Side chains at the interface of a minibinder and an archaeal PRC-barrel protein

The starting design is a 93-residue minibinder that lays the edge of its sheet against a strand of its target, a PRC-barrel domain-containing protein from Archaea.

Target sequence: MTTRLSRMYGMNIMTDGGKYLGDAQDFIMDVESGEVSRILIEQLPSSKDDAKRVLREKSVQYKNVKSVEDVIIVTKMGGGPVPQ

Starting binder sequence: DPITYKELFEYTTNSFKEVFGDKFEKIVDFDLIIGKPGGAIIVIRMSSGKEYWIIIRFKEDEIVIEADEGLDVKKIRELLKKIAEKVKEYLSQ

Predicted complex (target, then binder):
């Protein structure tokens, strides 16, 4: 996990249609499953209300990642709903 | 040996159950923030059905914790400190 994620920090995230979404800043791991669930294009703030906004508006679901080479390619649903 | 994500989840669940007993139902969400700095988001549900958000962020020489009102402040401070230290241990390995 950490080896692949360390390579992904700062990578451009683009849709498969070529739209730039942002750069990978933080990753969210679900402790119950042990799986990475989201990539954030902004660092998660410490304020609860700001954190909820960033999770909702500045994240891509990890399940939508199609490939990771020089850039991260996601399906054209960037910033999907934040669970909570 | 390094702690596993399952051990982290169990430690945290048991810590809440120890402090709140039958008033604690379950952890609803437990997310690690893998970043610079790291942290965690924990959402718990009490037997009343009320849910509480807790956010832990690690900065230079401090741990910043924000939690919803309604938790026993004295109990929650020591509980959250112990949980945060375990999260920090996990993220450091």
């Amino acid at each position: 996990m950490t080896t692949r994620l360390s390579r992904m920090y700062g990578m451009n995230i683009m849709t498969d249609g070529g739209k730039y979404l942002g750069d990978a800043q933080d990753f969210i791991m679900d402790v119950e499953s042990g799986e990475v669930s989201r990539i954030l294009i902004e660092q998660l703030p410490s304020s609860k209300d700001d954190a909820k906004r960033v999770l909702r508006e500045k994240s891509v679901q990890y399940k939508n990642v199609k490939s990771v080479e020089d850039v991260i390619i996601v399906t054209k649903m960037g910033g999907g709903p934040v669970p909570q | 040996d390094p702690i596993t994500y399952k051990e982290l989840f169990e430690y945290t669940t048991n810590s809440f159950k120890e402090v709140f007993g039958d008033k604690f139902e379950k952890i609803v969400d437990f997310d690690l923030i893998i970043g610079k700095p790291g942290g965690a988001i924990i959402v718990i549900r009490m037997s009343s059905g009320k849910e509480y958000w807790i956010i832990i962020r690690f900065k230079e020489d401090e741990i910043v914790i924000e939690a919803d009102e309604g938790l026993d402040v004295k109990k929650i401070r020591e509980l959250l400190k112990k949980i945060a230290e375990k999260v920090k241990e996990y993220l450091s390995q």

The binder's Phe30, Leu32 and Ile34 form backbone hydrogen bonds with the target's Val31, Met29 and Phe27. On one side, its first helix covers target Val31 and the adjoining loop. On the other, its sheet faces the target's loop and helix from Leu44 to Leu55. All structures and effects on binding here are computed, so they are plausible estimates and not measurements. Each mutant alters the incumbent, the best binder so far.

What happens on changing phenylalanine 9 to arginine and isoleucine 34 to valine? Phe9 rests on target Val31 and Glu32, and Ile34 on target Phe27 and Met29. Computed binding goes down sharply. Arg9 gains a salt bridge to target Glu32, while Val34 trades target Met29 for Leu5. The charge pair probably cannot make up for poorer nonpolar cover of the strand.

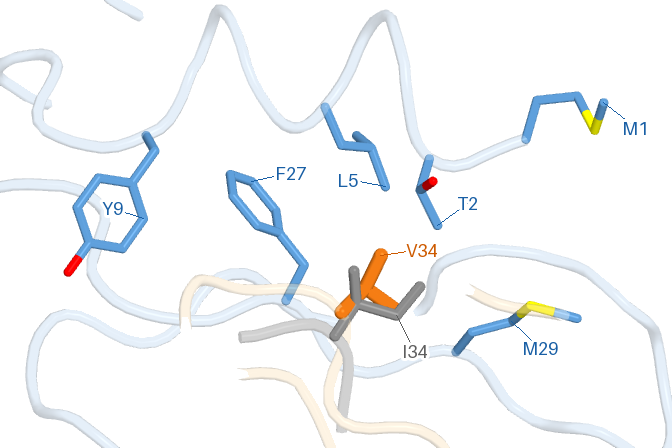
Isoleucine 34 (gray) to valine (orange), with target residues including Leu5, Phe27 and Met29 in blue. The close-ups each come from a single predicted structure, whose polar contacts are dashed; the description keeps to bonds found in a majority of the models.

How about valine 43 to tyrosine with arginine 57 to methionine? Val43 has no stable contact, and Arg57 hydrogen-bonds to the backbone of target Leu44. This mutant is predicted to bind far worse. Tyr43 finds no partner. Met57 touches target Leu44 and Ser46, but its side chain cannot donate that hydrogen bond, a likely cost.

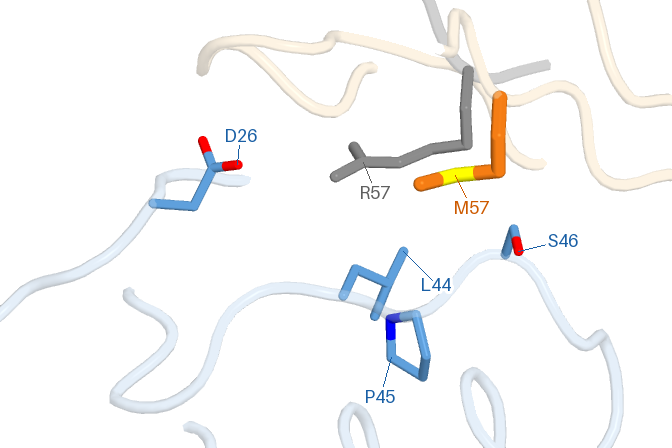
Arginine 57 to methionine, near target Leu44 and Ser46.

What of aspartate 29 to tyrosine and arginine 57 to lysine? Asp29 lacks a lasting contact, while Arg57 holds the backbone of target Leu44. The pair is expected to help, and this mutant becomes the incumbent. Lys57 keeps the hydrogen bond and touches target Ser46, and Tyr29 meets Pro81 and Pro83 in the target's tail. Either mutation could supply the gain.

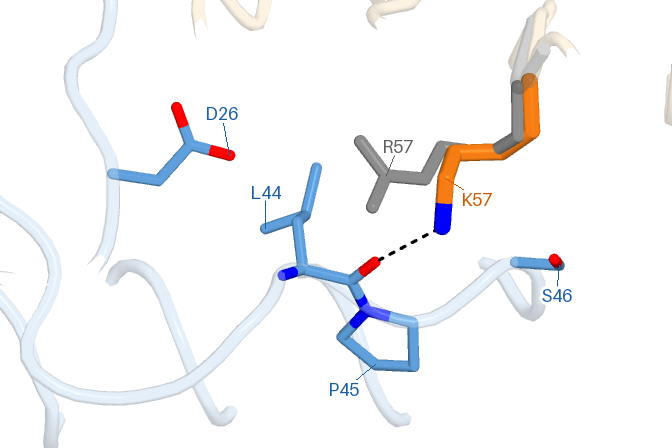
Arginine 57 to lysine, beside target Asp26, Leu44 and Ser46.

What follows from isoleucine 41 to valine, tryptophan 53 to aspartate and lysine 57 to phenylalanine? Ile41 touches target Leu44, Trp53 spans target Lys48, Lys52 and the tail, and Lys57 bonds to target Leu44. Predicted binding falls steeply. Asp53 forms a salt bridge with target Lys52, but the binder shifts and loses tail contacts. Removing both the broad tryptophan ring and lysine's hydrogen bond may be responsible.

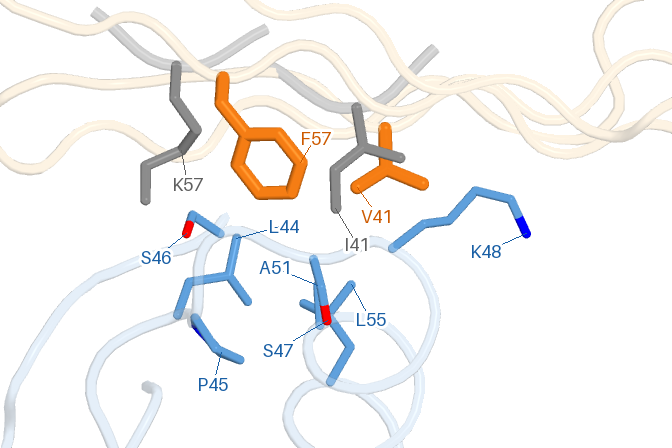
Lysine 57 to phenylalanine and isoleucine 41 to valine, with target Leu44, Ser46 and Leu55.

How does the binder take phenylalanine 9 to lysine and tyrosine 90 to asparagine? Phe9 covers target Val31 and Glu32, and Tyr90 covers target Met29. It is predicted to bind much worse. Lys9 pairs with target Glu32 but leaves Val31, and Asn90 makes no steady contact. Again, a salt bridge seems a poor substitute for burying nonpolar surface.

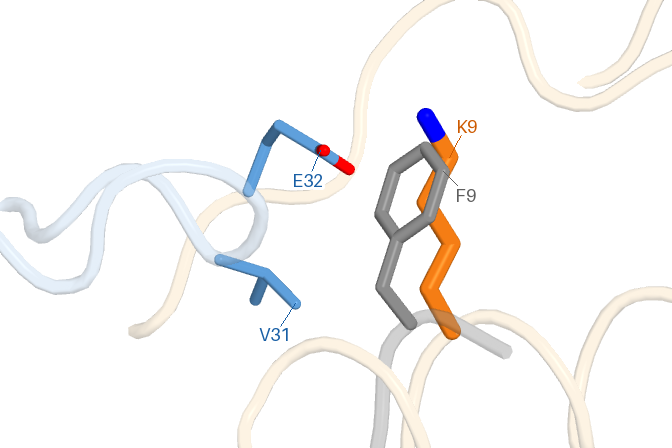
Phenylalanine 9 to lysine, next to target Val31 and Glu32.

What do leucine 32 to methionine and tryptophan 53 to glutamine do? Leu32 lies against target Met29 and Val31, and Trp53 against target Lys48, Lys52 and Pro83. They are expected to hurt greatly. The binder moves, Met32 keeps its backbone bond to target Met29 without packing against it, and Gln53 only grazes the lysines. Both patches probably fit more loosely.

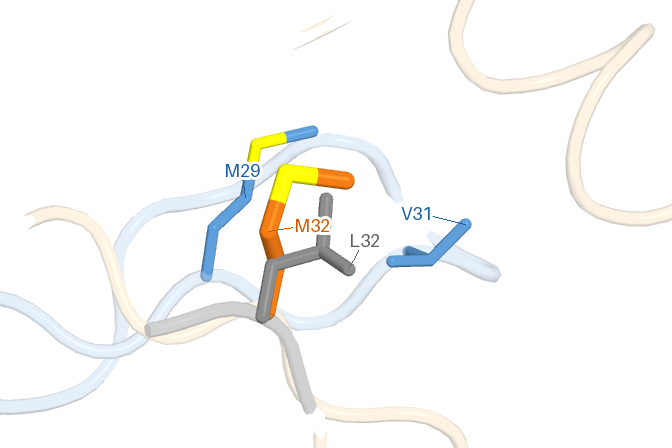
Leucine 32 to methionine, with target Met29 and Val31.

And phenylalanine 30 to aspartate with valine 43 to tryptophan? Phe30 pairs with and covers target Val31, while Val43 touches target Pro83. Computed binding drops heavily, and the binder cannot be placed reliably. A charge beside the target's valine or crowding by tryptophan could be the cause, but there are no dependable contacts to tell.

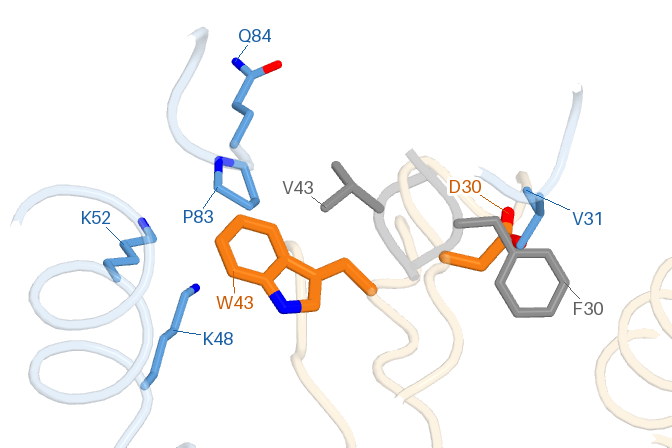
Valine 43 to tryptophan and phenylalanine 30 to aspartate, with target Val31 and Pro83.

What comes of isoleucine 34 to leucine and isoleucine 55 to leucine? Ile34 contacts target Phe27 and Met29, and Ile55 contacts target Ser46. Computed binding goes up, and both mutations are carried forward. The leucines keep the same partners, while binder Glu66 gains packing and a hydrogen bond to the backbone of target Lys48. Different branching may let the surfaces settle together better.

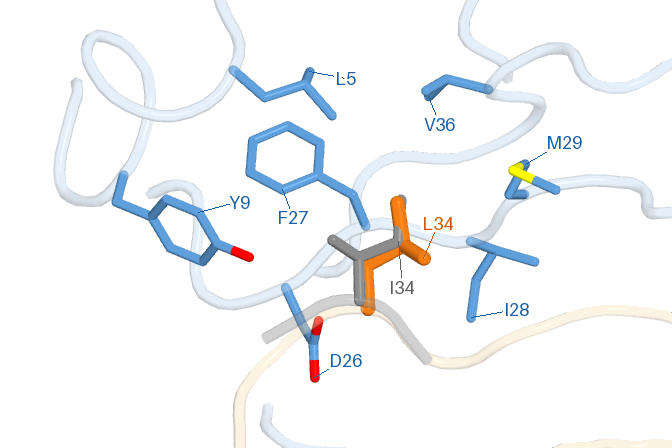
Isoleucine 34 to leucine, among target Leu5, Phe27, Met29 and Val36.

How do leucine 32 to asparagine, leucine 55 to tryptophan and lysine 59 to tyrosine fare? Leu32 covers target Met29 and Val31, while binder Leu55 touches target Ser46 and Lys59 brushes it. The mutant is predicted to bind far worse, with no trustworthy arrangement of the complex. Polarity in the nonpolar patch and bulk against the loop are both plausible causes.

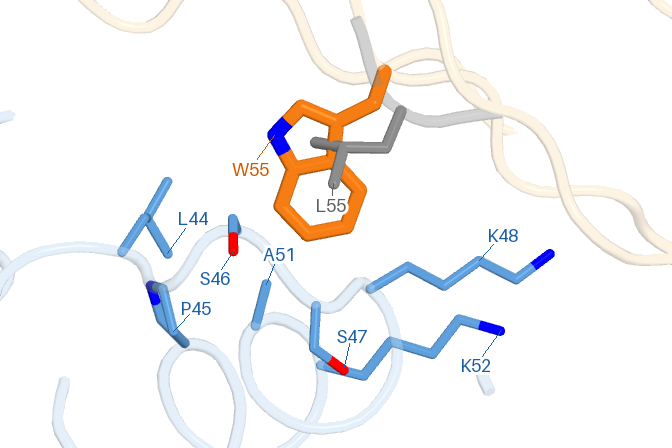
Leucine 55 to tryptophan, near target Ser46, Lys48 and Ala51.

What about glutamate 25 to aspartate, tyrosine 29 to serine and tryptophan 53 to phenylalanine? Glu25 has no regular partner, Tyr29 touches the target's tail, and Trp53 meets target Lys48, Lys52 and Pro83. This combination is predicted to bind better and becomes the incumbent. Asp25 and Ser29 make no stable contacts. Phe53 keeps the lysines and reaches target Leu55, and binder Lys59 hydrogen-bonds to target Ser46. Fitting the helix and loop may matter more than holding the tail.

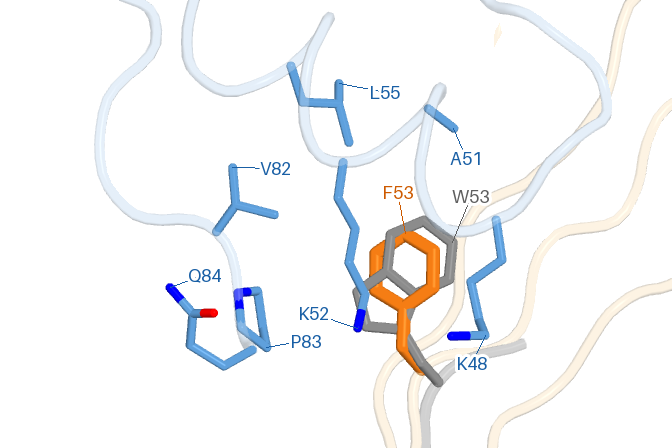
Tryptophan 53 to phenylalanine, with target Lys48, Lys52, Leu55 and Pro83.

Which way does binding move with tyrosine 5 to tryptophan and aspartate 68 to asparagine? Tyr5 lies along target Val31 to Gly34, hydrogen-bonding to the backbone of Ser33, and Asp68 forms salt bridges with target Lys48 and Lys52. Computed binding goes down. Trp5 adds contact with target Met29 but loses the hydrogen bond, and neutral Asn68 gives up the bridges. Those polar losses probably outweigh the added packing.

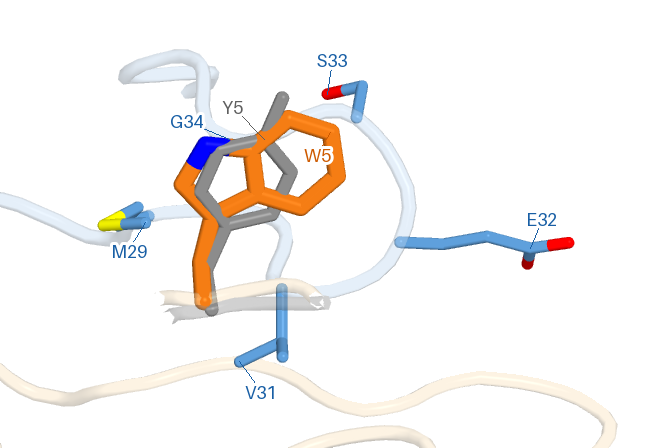
Tyrosine 5 to tryptophan, beside target Met29, Val31 and Ser33.

What results from leucine 32 to lysine and valine 64 to alanine? Leu32 sits on target Met29 and Val31, and Val64 just skims target Ser46. The pair is expected to hurt badly. Lys32 retains the backbone bond but loses target Val31, and Ala64 has no steady partner. A charge likely suits this nonpolar patch poorly.

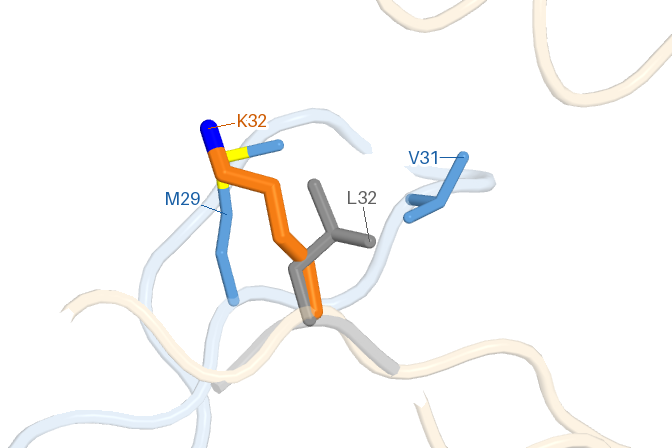
Leucine 32 to lysine, with target Met29 and Val31.

What if the mutations are aspartate 31 to tyrosine and leucine 32 to isoleucine? Asp31 touches target Ile28 near the like charge of target Asp30, and Leu32 covers target Met29 and Val31. Predicted binding is about the same, so the incumbent stays. Ile32 preserves leucine's contacts, and Tyr31 touches target Ile28, Asp30 and Pro83. The contacts do not explain why removing the like charge brings no gain.

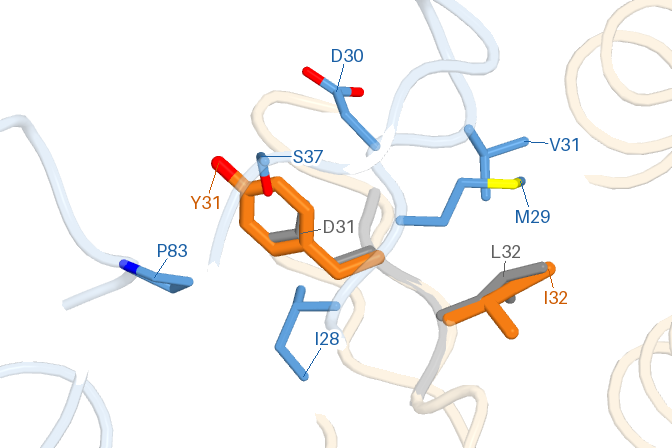
Aspartate 31 to tyrosine and leucine 32 to isoleucine, along target Ile28 to Val31.

Where do leucine 34 to tryptophan and leucine 55 to asparagine lead? Leu34 nestles against target Phe27 and Met29, and binder Leu55 against target Ser46. Computed binding goes far down, and the binder's placement becomes uncertain. Tryptophan may be too large for the site, though asparagine could also contribute.

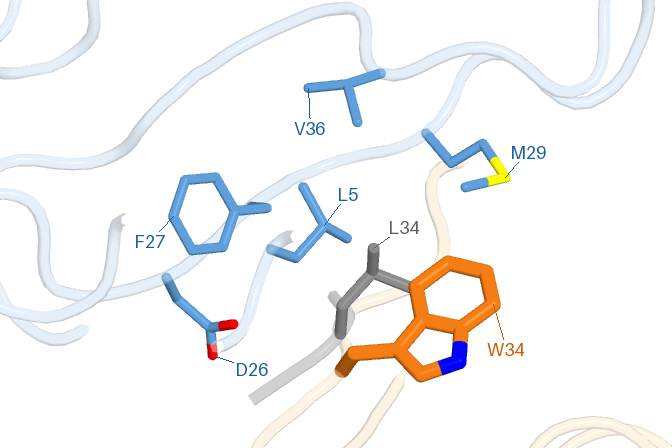
Leucine 34 to tryptophan, among target Leu5, Phe27 and Met29.

What is the effect of phenylalanine 53 to lysine, leucine 55 to histidine and lysine 57 to alanine? Phe53 contacts target Lys48, Lys52 and Leu55. The other two touch target Ser46, with Lys57 also bonding to target Leu44. A large loss of binding is predicted. Lys53 retains only target Lys48, which His55 also reaches, and Ala57 loses the hydrogen bond. That loss and a positive charge beside the target's lysines may both count.

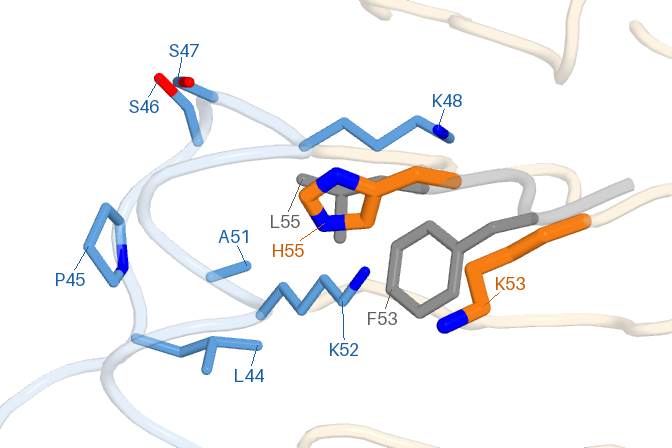
Leucine 55 to histidine and phenylalanine 53 to lysine, facing target Ser46, Lys48 and Lys52.

How does leucine 32 to isoleucine combine with isoleucine 33 to leucine? Leu32 meets target Met29 and Val31, and Ile33 meets target Ile28 and Leu44. Computed binding holds roughly level, leaving the incumbent in place. Both new residues keep those partners, suggesting that either branching pattern fits.

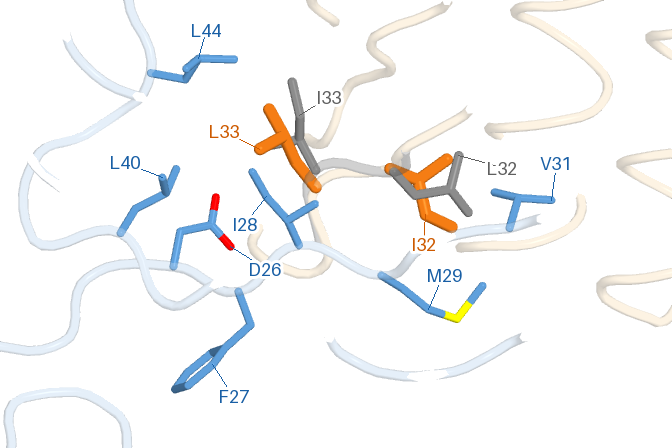
Leucine 32 to isoleucine and isoleucine 33 to leucine, with target Ile28, Met29, Val31 and Leu44.

What happens with isoleucine 41 to valine and phenylalanine 53 to valine? Ile41 touches target Leu44 and Leu55, and Phe53 touches target Lys48, Lys52 and Leu55. The mutant is predicted to bind worse. Val41 loses target Leu44 and Val53 loses target Leu55, so the shorter side chains probably leave this surface underfilled.

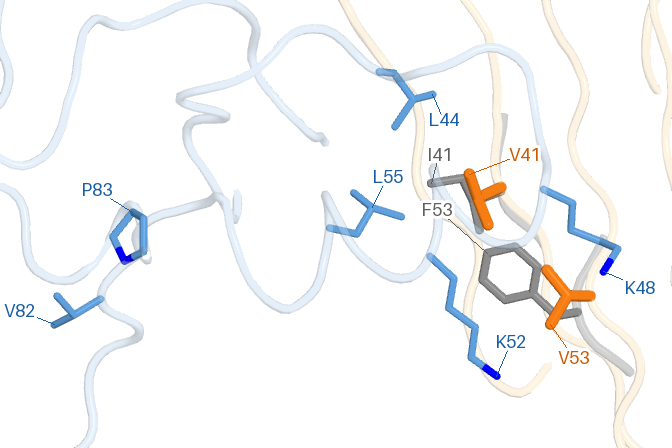
Phenylalanine 53 to valine and isoleucine 41 to valine, near target Leu44, Lys52 and Leu55.

And what of phenylalanine 53 to glutamate with leucine 55 to histidine? Phe53 lies across the target's helix, and binder Leu55 touches target Ser46. These mutations are expected to hurt severely. Glu53 forms a salt bridge with target Lys52 and His55 meets target Lys48, but binder Ile41 loses target Leu44 and Leu55. Complementary charge apparently cannot replace the nonpolar packing.

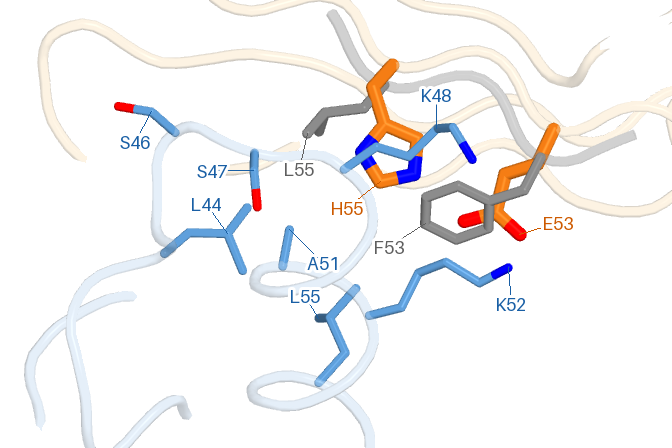
Phenylalanine 53 to glutamate and leucine 55 to histidine, with target Lys48, Lys52 and Leu55.

The best design overall is the remaining incumbent, which differs from the start in carrying Asp25, Ser29, Leu34, Phe53, Leu55 and Lys57. It is predicted to bind far better than the starting design, with a confidently modelled interface.

Final binder sequence: DPITYKELFEYTTNSFKEVFGDKFDKIVSFDLILGKPGGAIIVIRMSSGKEYFILIKFKEDEIVIEADEGLDVKKIRELLKKIAEKVKEYLSQ

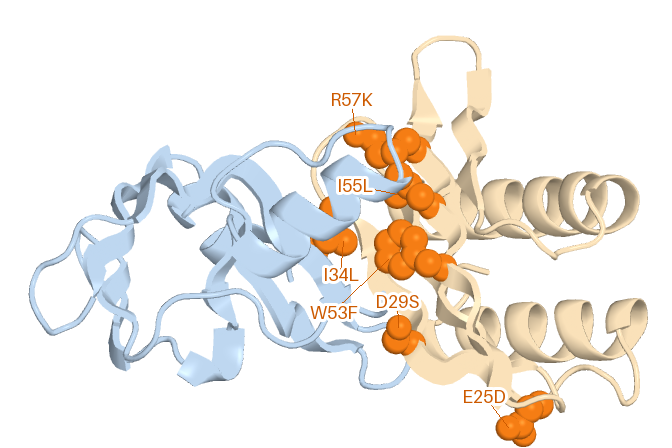
The final complex, with the target in pale blue, the binder in pale orange and the side chains that differ from the start as orange spheres.

The predictions favor a binder that pairs its backbone with target Phe27, Met29 and Val31 and covers them with nonpolar side chains. Since the mutations come in groups, each position's preference is an inference. On the binder, the favored pattern is Phe30, leucine or isoleucine at 32 and 33, and leucine at 34, flanked by the rings of Tyr5, Phe9 and Tyr90. Against the target's loop and helix, it is an aromatic ring at 53 supported by Ile41 and Leu55, a donor such as Lys57 for the backbone of target Leu44, and Asp68 for the target's lysines.

The predictions disfavor mutants with polar or charged residues at binder positions 9, 30, 32 and 53, even when a salt bridge forms. Mutants with tryptophan at 34, 43 or 55, or valine at 34, 41 or 53, also fare poorly. What this target appears to want is closely sized nonpolar packing, with hydrogen bonds and charge pairs kept around it.